Researcher: The target is small ubiquitin-related modifier (SUMO) from Lophotrochozoa: MTDKETKDVKPNTDHVNLRVSNQDGSSVTFKIKKHASLKKLMNAYCAREGIDMNAVKFRFDGVPLNPEDTAADLNMEDDDTIDVFQNQTGGGLVEAC

The starting antibody Fv, numbered sequentially along each chain, is: VH: QVQLTESGPGLVAPSQSLSITCTVSGFSHTANLLHWVRQPPGKGLEWLVVIWYKDRDYYNSALKSRLSISKDNSKSQVFLKMNSLQTDDTAMYYCARPGSKNYWGQGTTLTVSS VL: DIELTQSPATLSVTPGDSVSLSCRASQSAFYNIHWYQQKSHESPRLLIKYANERASGIPSRFSGSGSGTDFTLSINSVETEDFGMYFCQQRFNGQSTFGGGTKLEIK

In silico complex, binder last:
């Protein structure tokens, strides 16, 4: 999976474009197969951003995502947003929590 | 393309049980990520419950003992059930799917009266 | 659960005024605060998602700001169609709450 649409051209509706947004409001869009595990998207986001997977949590509609969840199981649509939050509290690294 | 439509009994006596139905179209998994929200006349919105993927339901803690949610995917329906109705359960009841695309039904009124 | 406190309860203004509505969370809601408008006899209408992102079709006079515990909905140059109720909502850890609402009414 990549964050660019040009490499993953599919002619049908079995894909979805999902945004991943951090606490600062910046976002990255991924095109994924609806039936693919969201673990791949989570890993790709963390690798792109240089973030440790264990340092963050991913949520959709306020509910923590399991890595085994799929976009199809959750009825995700184009431009739906997955939120990523840091686990840290206090100090200068996290604006909330 | 997504549509949510609530239906219910309208008027119910105190102490009885309620079942309100949300009929859903336009989603591949009818019941996932659907919320119920109510609004008593002249008052604010009160979140009740969400049905989540693989039946991971989350409930308003104050009402949890009286609420349950279930689904029938073959009919594209989600059911809100509430026991031990009281007059202060009188409200407009909405089903909704919040998120980047915001889907709400038009609501159905429940009146609890003798 | 995260409680949301909206203030003021009522805001009386003349069309053309600019206003700010407050939503305060009892603990951090990060940016997962959403603002809704509700007119009489209508379902809520999403205005702002994720604290500061305008929903599709919402006029640019609506804007949101804040993160953590303090959030603001701003309406620049209120129009007559803007009068009604405004609610903030948080969704976190499977739970959700709405604020008590702010009524925007004509002075």
């Amino acid at each position: 999976m990549t964050d660019k649409e040009t490499k993953d051209v599919k002619p049908n509706t079995d894909h979805v474009n999902l945004r991943v947004s951090n606490q600062d409001g910046s976002s990255v869009t991924f095109k994924i197969k609806k039936h693919a595990s969201l673990k791949k998207l989570m890993n790709a986001y963390c690798a792109r951003e240089g973030i440790d997977m264990n340092a963050v949590k991913f949520r959709f509609d306020g509910v923590p995502l399991n890595p085994e969840d799929t976009a199809a199981d959750l009825n995700m649509e184009d431009d739906d947003t997955i939120d990523v939050f840091q686990n840290q509290t206090g100090g200068g690294l996290v604006e909330a929590c | 393309q997504v549509q949510l439509t609530e239906s219910g009994p309208g008027l119910v006596a105190p102490s009885q049980s309620l079942s309100i139905t949300c009929t859903v179209s336009g989603f591949s998994h009818t019941a996932n990520l659907l919320h119920w929200v109510r609004q008593p006349p002249g008052k604010g919105l009160e979140w009740l419950v969400v049905i989540w993927y693989k039946d991971r339901d989350y409930y308003n803690s104050a009402l949890k003992s009286r609420l349950s949610i279930s689904k029938d995917n073959s009919k594209s329906q989600v059911f809100l059930k509430m026991n031990s109705l009281q007059t202060d359960d009188t409200a407009m009841y909405y089903c909704a799917r919040p998120g980047s695309k915001n889907y709400w039904g038009q609501g159905t009124t429940l009146t609890v009266s003798s | 659960d995260i409680e949301l406190t909206q203030s003021p309860a009522t805001l009386s203004v003349t069309p053309g005024d600019s206003v700010s509505l407050s939503c305060r969370a009892s603990q951090s809601a990060f940016y997962n605060i959403h603002w809704y408008q509700q007119k009489s006899h209508e379902s809520p209408r999403l205005l702002i998602k994720y604290a500061n992102e305008r929903a599709s079709g919402i006029p640019s006079r609506f804007s949101g700001s804040g993160s953590g515990t303090d959030f603001t909905l701003s309406i620049n140059s209120v129009e007559t169609e803007d009068f009604g109720m405004y609610f903030c909502q948080q969704r976190f850890n499977g739970q959700s709450t709405f604020g008590g609402g702010t009524k925007l009414e004509i002075k």

Modeller: Every structure and outcome here is a computed prediction, not a laboratory measurement.

Researcher: Using H: for heavy chain, L: for light and no prefix for the target, take H:tyrosine 53 to lysine with H:glycine 99 to serine. The CDR-H2 tyrosine contacts Asp69, Asp73 and Leu74; the CDR-H3 glycine has no steady partner.

Modeller: This design is expected to be a stronger binder and becomes the current lead. H:Lys53 forms salt bridges with Asp69 and Asp73, while H:Ser99 rests against Phe60 and Asp61. Charge pairing and added packing could both contribute.

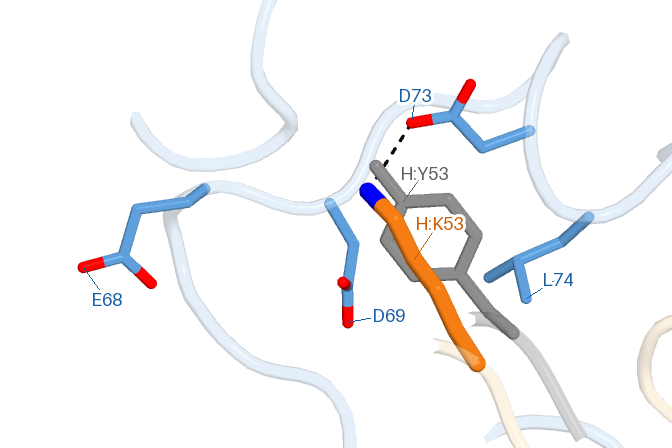
H:tyrosine 53 to lysine near Asp69, Asp73 and Leu74, with the old side chain gray, the new orange and target residues blue. Throughout, dashed lines are the polar contacts of just the one model drawn; a bond that most other predictions lack is treated as absent in the text.

Researcher: What about L:asparagine 32 to serine in CDR-L1, which grazes Asp83 and Phe85?

Modeller: Predicted binding is similar, so the lead stays. Serine only brushes Phe85; there was probably little to lose.

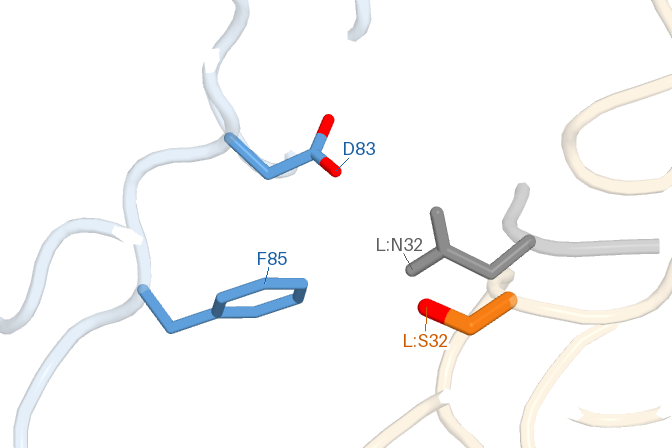
L:asparagine 32 to serine beside Asp83 and Phe85.

Researcher: And L:glycine 94 to alanine? This CDR-L3 residue hydrogen-bonds to Gly62, backbone to backbone.

Modeller: A stronger binder is expected, and it becomes the current lead. Alanine keeps that bond and adds a methyl against Val63. Nearby, L:Arg91 and L:Phe92 gain backbone bonds, suggesting a better-seated loop, and L:Asn32 now bonds to Asp83.

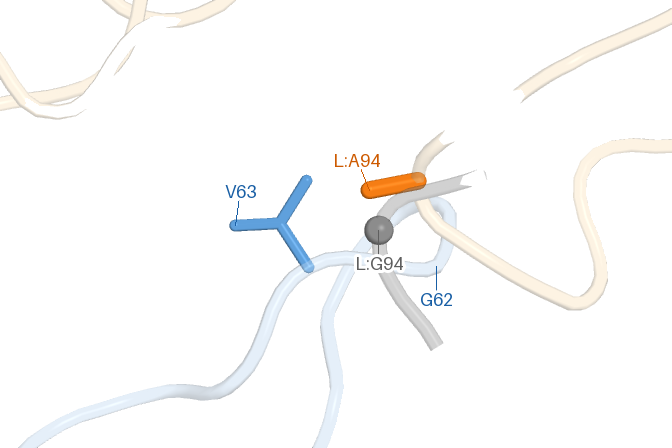
L:glycine 94 to alanine beside Gly62 and Val63.

Researcher: Consider H:histidine 29 to asparagine, H:proline 98 to leucine, H:lysine 101 to asparagine and L:arginine 91 to asparagine. Respectively, the old residues bond to Asn75, graze Asp61, lie against Glu77, and engage Asp61 by salt bridge and Gly62 by backbone.

Modeller: Together they are expected to make a stronger binder, and all carry forward into the current lead. H:Asn101 adds hydrogen bonds to Asp80 and the Asp78 backbone, and L:Asn91 bonds to Asp61 and Gly62. H:Asn29 loses contact; H:Leu98 remains marginal. The richer network around Asp80 may help, but no substitution is isolated.

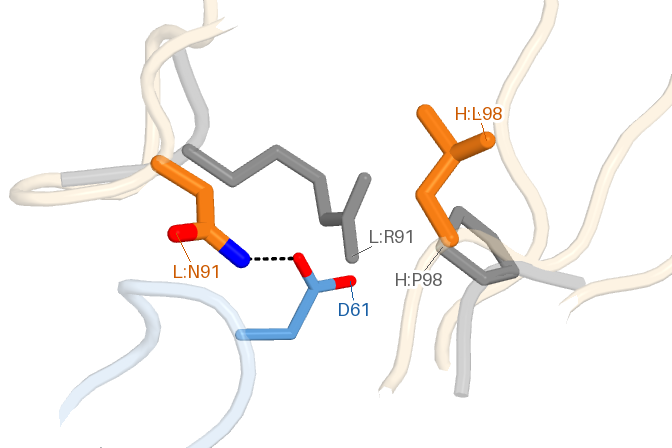
L:arginine 91 to asparagine and H:proline 98 to leucine around Asp61.

Researcher: How does L:phenylalanine 30 to tyrosine fare? Its ring lies against Gln23.

Modeller: Expected binding holds level, and the lead stands. Tyrosine packs on the same residue, its hydroxyl apparently adding little.

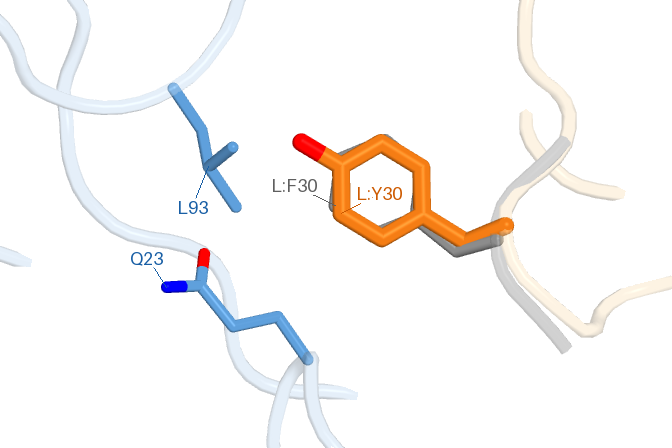
L:phenylalanine 30 to tyrosine near Gln23 and Leu93.

Researcher: Suppose we combine H:arginine 97 to lysine, H:serine 99 to arginine, L:phenylalanine 30 to isoleucine and L:alanine 94 to threonine. H:Arg97 holds Asp80 and the Leu74 and Asn75 backbone, H:Ser99 meets Phe60 and Asp80, L:Phe30 meets Gln23, and L:Ala94 meets Gly62 and Val63.

Modeller: That is expected to be a much weaker binder, so it is dropped. H:Lys97 only skims Asn75, H:Arg99 takes over the backbone bonds, and L:Ile30 retains Gln23. L:Thr94 loses the Gly62 bond, perhaps because its branched side chain fits poorly. Disruption of either CDR3 could be responsible.

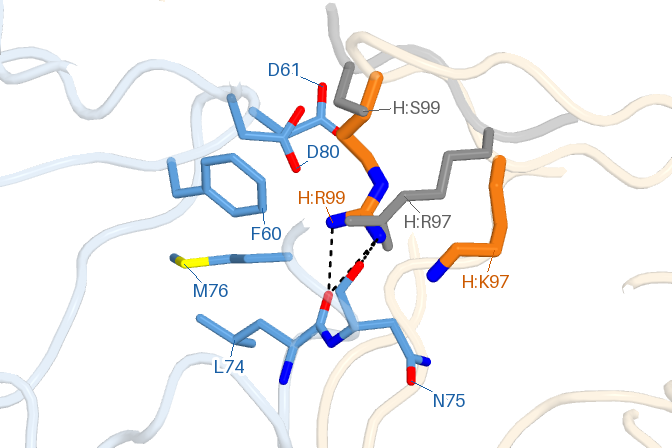
H:serine 99 to arginine and H:arginine 97 to lysine near Phe60, Leu74, Asn75 and Asp80.

Researcher: What of H:serine 28 to histidine in CDR-H1? Serine hydrogen-bonds to Asn75.

Modeller: The prediction hardly moves, and neither does the lead. Histidine bonds and packs with the target's His35 instead, seemingly an even trade.

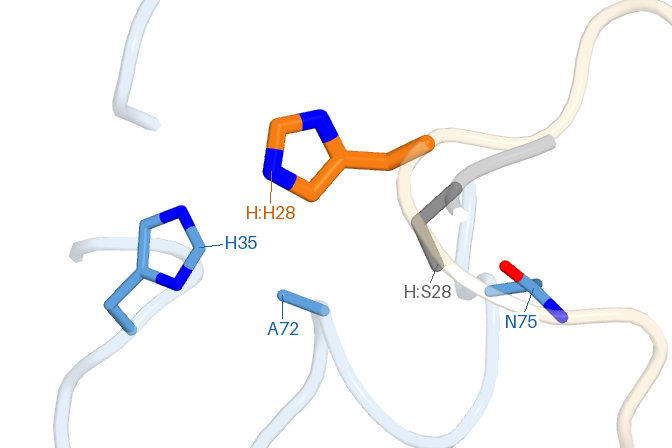
H:serine 28 to histidine near His35, Ala72 and Asn75.

Researcher: And H:serine 28 to proline with L:phenylalanine 30 to tyrosine, at the Asn75 and Gln23 contacts?

Modeller: An equivalent binder is expected; the lead remains. Proline gives up the Asn75 bond while tyrosine gains one to Gln23. Probably neither matters much.

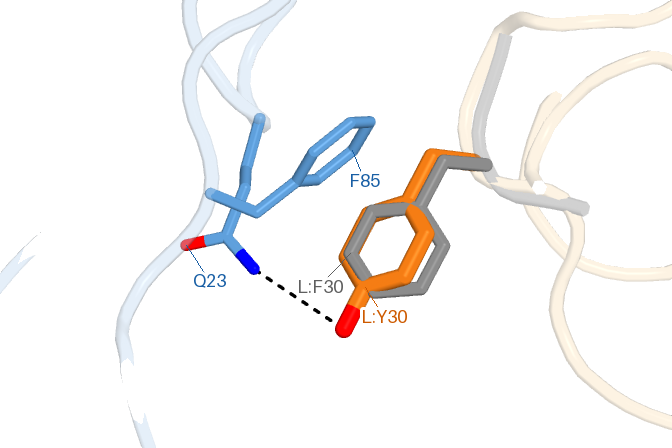
L:phenylalanine 30 to tyrosine near Gln23 and Phe85.

Researcher: Take H:asparagine 32 to glutamine. Asparagine bonds to Asn75 and the Asp73 backbone.

Modeller: It is predicted to match the lead, which stays. The longer glutamine only brushes both residues, so those bonds appear dispensable.

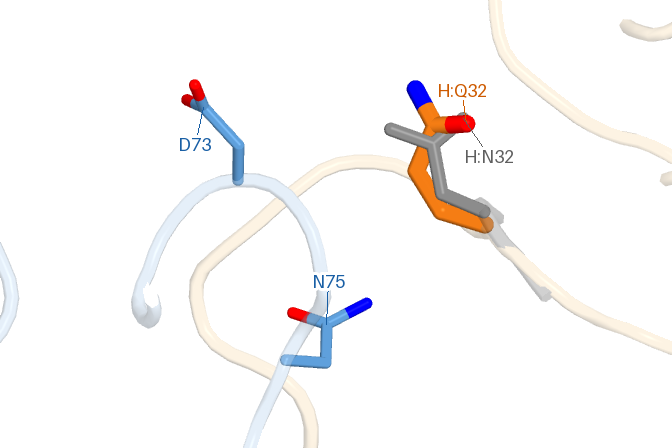
H:asparagine 32 to glutamine beside Asp73 and Asn75.

Researcher: What about H:phenylalanine 27 to leucine, where the ring rests on Asn75?

Modeller: No real change is expected, and the lead holds. Leucine keeps the contact, suggesting aromaticity is unnecessary.

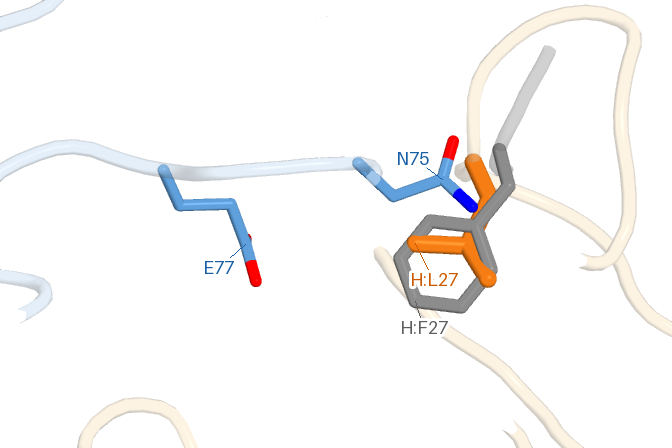
H:phenylalanine 27 to leucine near Asn75 and Glu77.

Researcher: Consider H:asparagine 32 to serine, H:tyrosine 58 to phenylalanine, H:arginine 97 to proline and L:glutamate 53 to asparagine. Their present partners are, respectively, Asp73 and Asn75; Val63; Leu74, Asn75 and Asp80; and Arg19.

Modeller: The prediction is a far weaker binder, which is set aside. H:Phe58 touches Val63 and Pro64, but H:Ser32 disengages, L:Asn53 loses the Arg19 salt bridge, and H:Pro97 cannot donate arginine's hydrogen bonds. Losing H:Arg97 is a plausible cause, though it is not isolated.

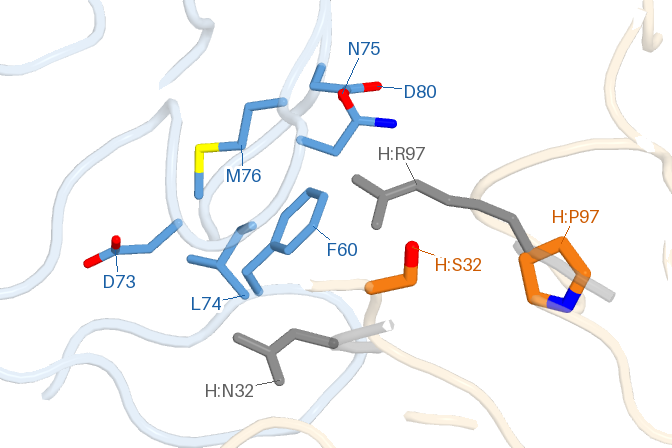
H:arginine 97 to proline and H:asparagine 32 to serine near Asp73, Leu74, Asn75 and Asp80.

Researcher: And H:serine 99 to aspartate alone? Serine touches Phe60 and bonds to Asp80.

Modeller: Expect a weaker binder; the lead keeps serine. Aspartate still touches Phe60 but sits close to Asp61 and Asp80, where like charges probably repel. The salt bridge from H:Arg97 to Asp80 also disappears.

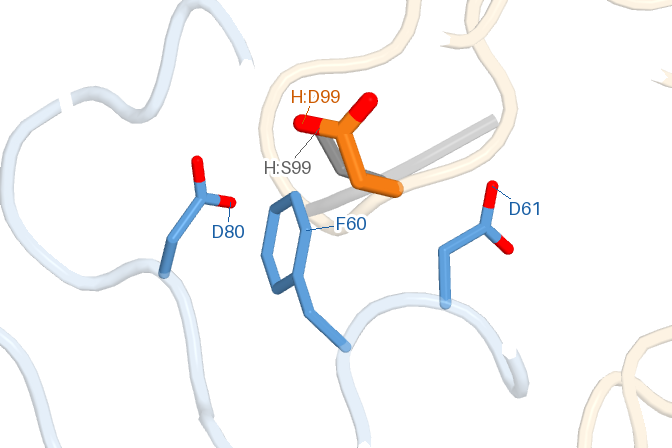
H:serine 99 to aspartate near Phe60, Asp61 and Asp80, with the old binder overlaid on the new pose.

Researcher: Take H:threonine 30 to serine, H:leucine 33 to isoleucine, L:tyrosine 31 to arginine and L:asparagine 32 to leucine. H:Thr30 grazes Asp73 and Asn75, H:Leu33 covers Phe60, Val63 and Leu74, L:Tyr31 meets Asp24 and Gly25, and L:Asn32 bonds to Asp83.

Modeller: Predicted binding is comparable, leaving the lead in place. H:Ile33 and L:Arg31 keep those partners, H:Ser30 drifts clear, and L:Leu32 packs against Asp83 and Phe85. Preserved hydrophobic coverage may explain the tolerance.

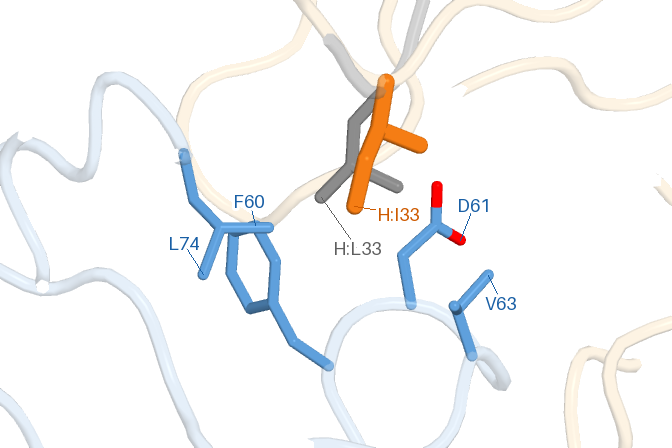
H:leucine 33 to isoleucine among Phe60, Asp61, Val63 and Leu74.

Researcher: What about H:asparagine 32 to aspartate with L:tyrosine 31 to threonine? One bonds to Asp73 and Asn75; the other rests on Asp24 and Gly25.

Modeller: Neither gain nor loss is expected, so the lead continues. Aspartate just skims Asp73, threonine loses contact, and H:Arg97 loses its Asp80 salt bridge. These contacts seem individually modest.

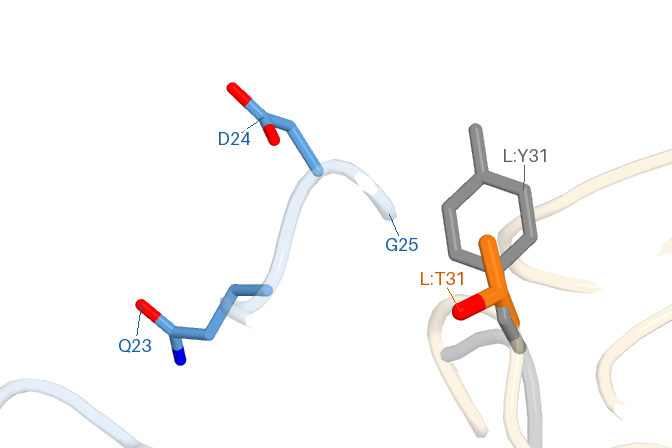
L:tyrosine 31 to threonine near Gln23, Asp24 and Gly25.

Researcher: And L:asparagine 32 to threonine, at the hydrogen bond to Asp83?

Modeller: This is expected to be a similar binder and is not adopted. Threonine only grazes Asp83 and Phe85. As with serine and leucine, the position appears permissive.

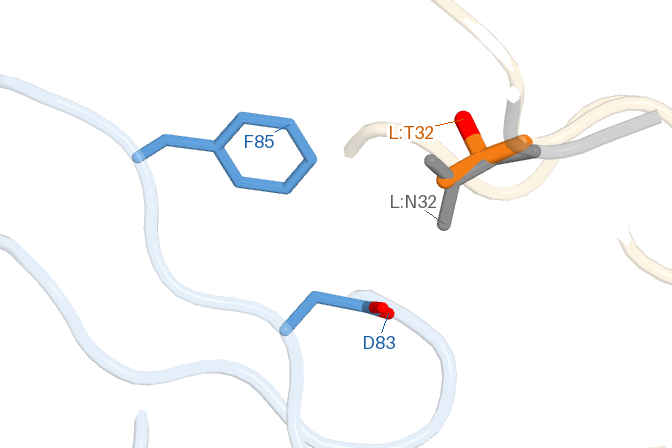
L:asparagine 32 to threonine beside Asp83 and Phe85.

Researcher: Combine H:leucine 33 to tyrosine, H:tryptophan 52 to lysine, L:glutamate 53 to aspartate and L:asparagine 91 to arginine. The heavy-chain pair covers Phe60, Val63 and Leu74; L:Glu53 pairs with Arg19, and L:Asn91 with Asp61 and Gly62.

Modeller: A weaker binder is expected, and the lead is retained. H:Tyr33 keeps its partners and adds Asp61, and both light-chain residues form salt bridges, but H:Lys52 loses Leu74. Replacing a broad ring with a charged chain on this hydrophobic patch may hurt, though the other substitutions could share the blame.

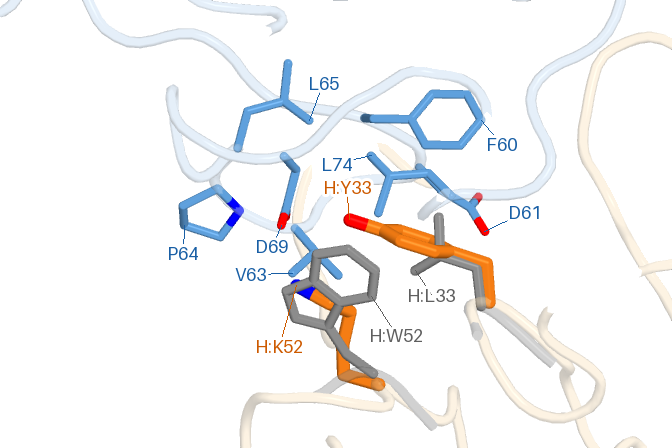
H:leucine 33 to tyrosine and H:tryptophan 52 to lysine near Phe60, Val63 and Leu74.

Researcher: What of H:serine 100 to arginine with L:tyrosine 50 to tryptophan? Serine brushes Asp79, Asp80 and Thr81; tyrosine lies on Thr81 and bonds to Asp83.

Modeller: The pair is expected to make a weaker binder and is not kept. Arginine reaches Asp79 and Asp80 but approaches the positive Arg19, while tryptophan keeps Thr81 and loses Asp83. Either repulsion or the missing hydroxyl could account for it.

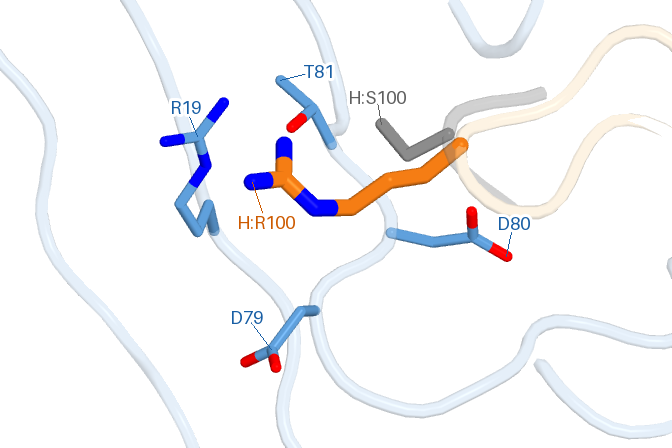
H:serine 100 to arginine near Arg19, Asp79, Asp80 and Thr81.

Researcher: And H:serine 28 to asparagine, at the Asn75 hydrogen bond?

Modeller: Expected binding is essentially unchanged, and the lead stays. Asparagine only skims Asn75, again suggesting that bond is optional.

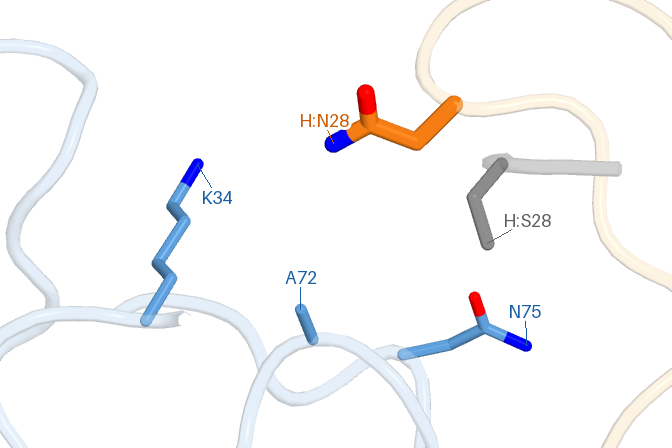
H:serine 28 to asparagine near Lys34, Ala72 and Asn75.

Researcher: Which design is best overall?

Modeller: The current lead, with H:Asn29, H:Lys53, H:Leu98, H:Ser99, H:Asn101, L:Asn91 and L:Ala94. Its interface is confidently modelled, and it is expected to be a far stronger binder than the start: VH: QVQLTESGPGLVAPSQSLSITCTVSGFSNTANLLHWVRQPPGKGLEWLVVIWKKDRDYYNSALKSRLSISKDNSKSQVFLKMNSLQTDDTAMYYCARLSSNNYWGQGTTLTVSS VL: DIELTQSPATLSVTPGDSVSLSCRASQSAFYNIHWYQQKSHESPRLLIKYANERASGIPSRFSGSGSGTDFTLSINSVETEDFGMYFCQQNFNAQSTFGGGTKLEIK

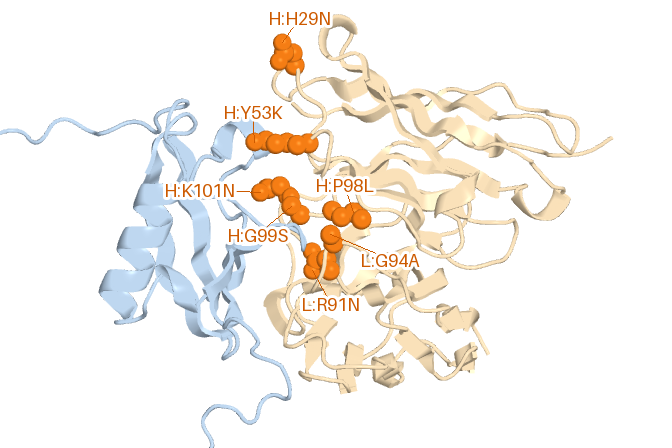
The final complex, with the target pale blue, the binder pale orange and changed side chains as orange spheres.

Researcher: What does this target want from a binder?

Modeller: The predictions favor hydrophobic cover for Phe60, Val63 and Leu74, surrounded by partners for the acidic residues. That means leucine or isoleucine at H:33 and tryptophan at H:52, with lysine at H:53 facing Asp69. Arginine at H:97 grips the Leu74 and Asn75 backbone, while neutral, polar H:Ser99, H:Asn101 and L:Asn91 bond to Asp80 or Asp61. L:Tyr50 serves Asp83, and an acid at L:53 complements Arg19. Many of these preferences rest on grouped substitutions; the clearest single gain is alanine at L:94, beside Gly62 and Val63.

The predictions argue against negative charge at H:99 and, less certainly, against replacing H:Arg97 or H:Trp52, branching at L:94, or positive charge near Arg19. H:27, H:28, H:32 and L:30 to L:32 tolerate several substitutions without a predicted gain.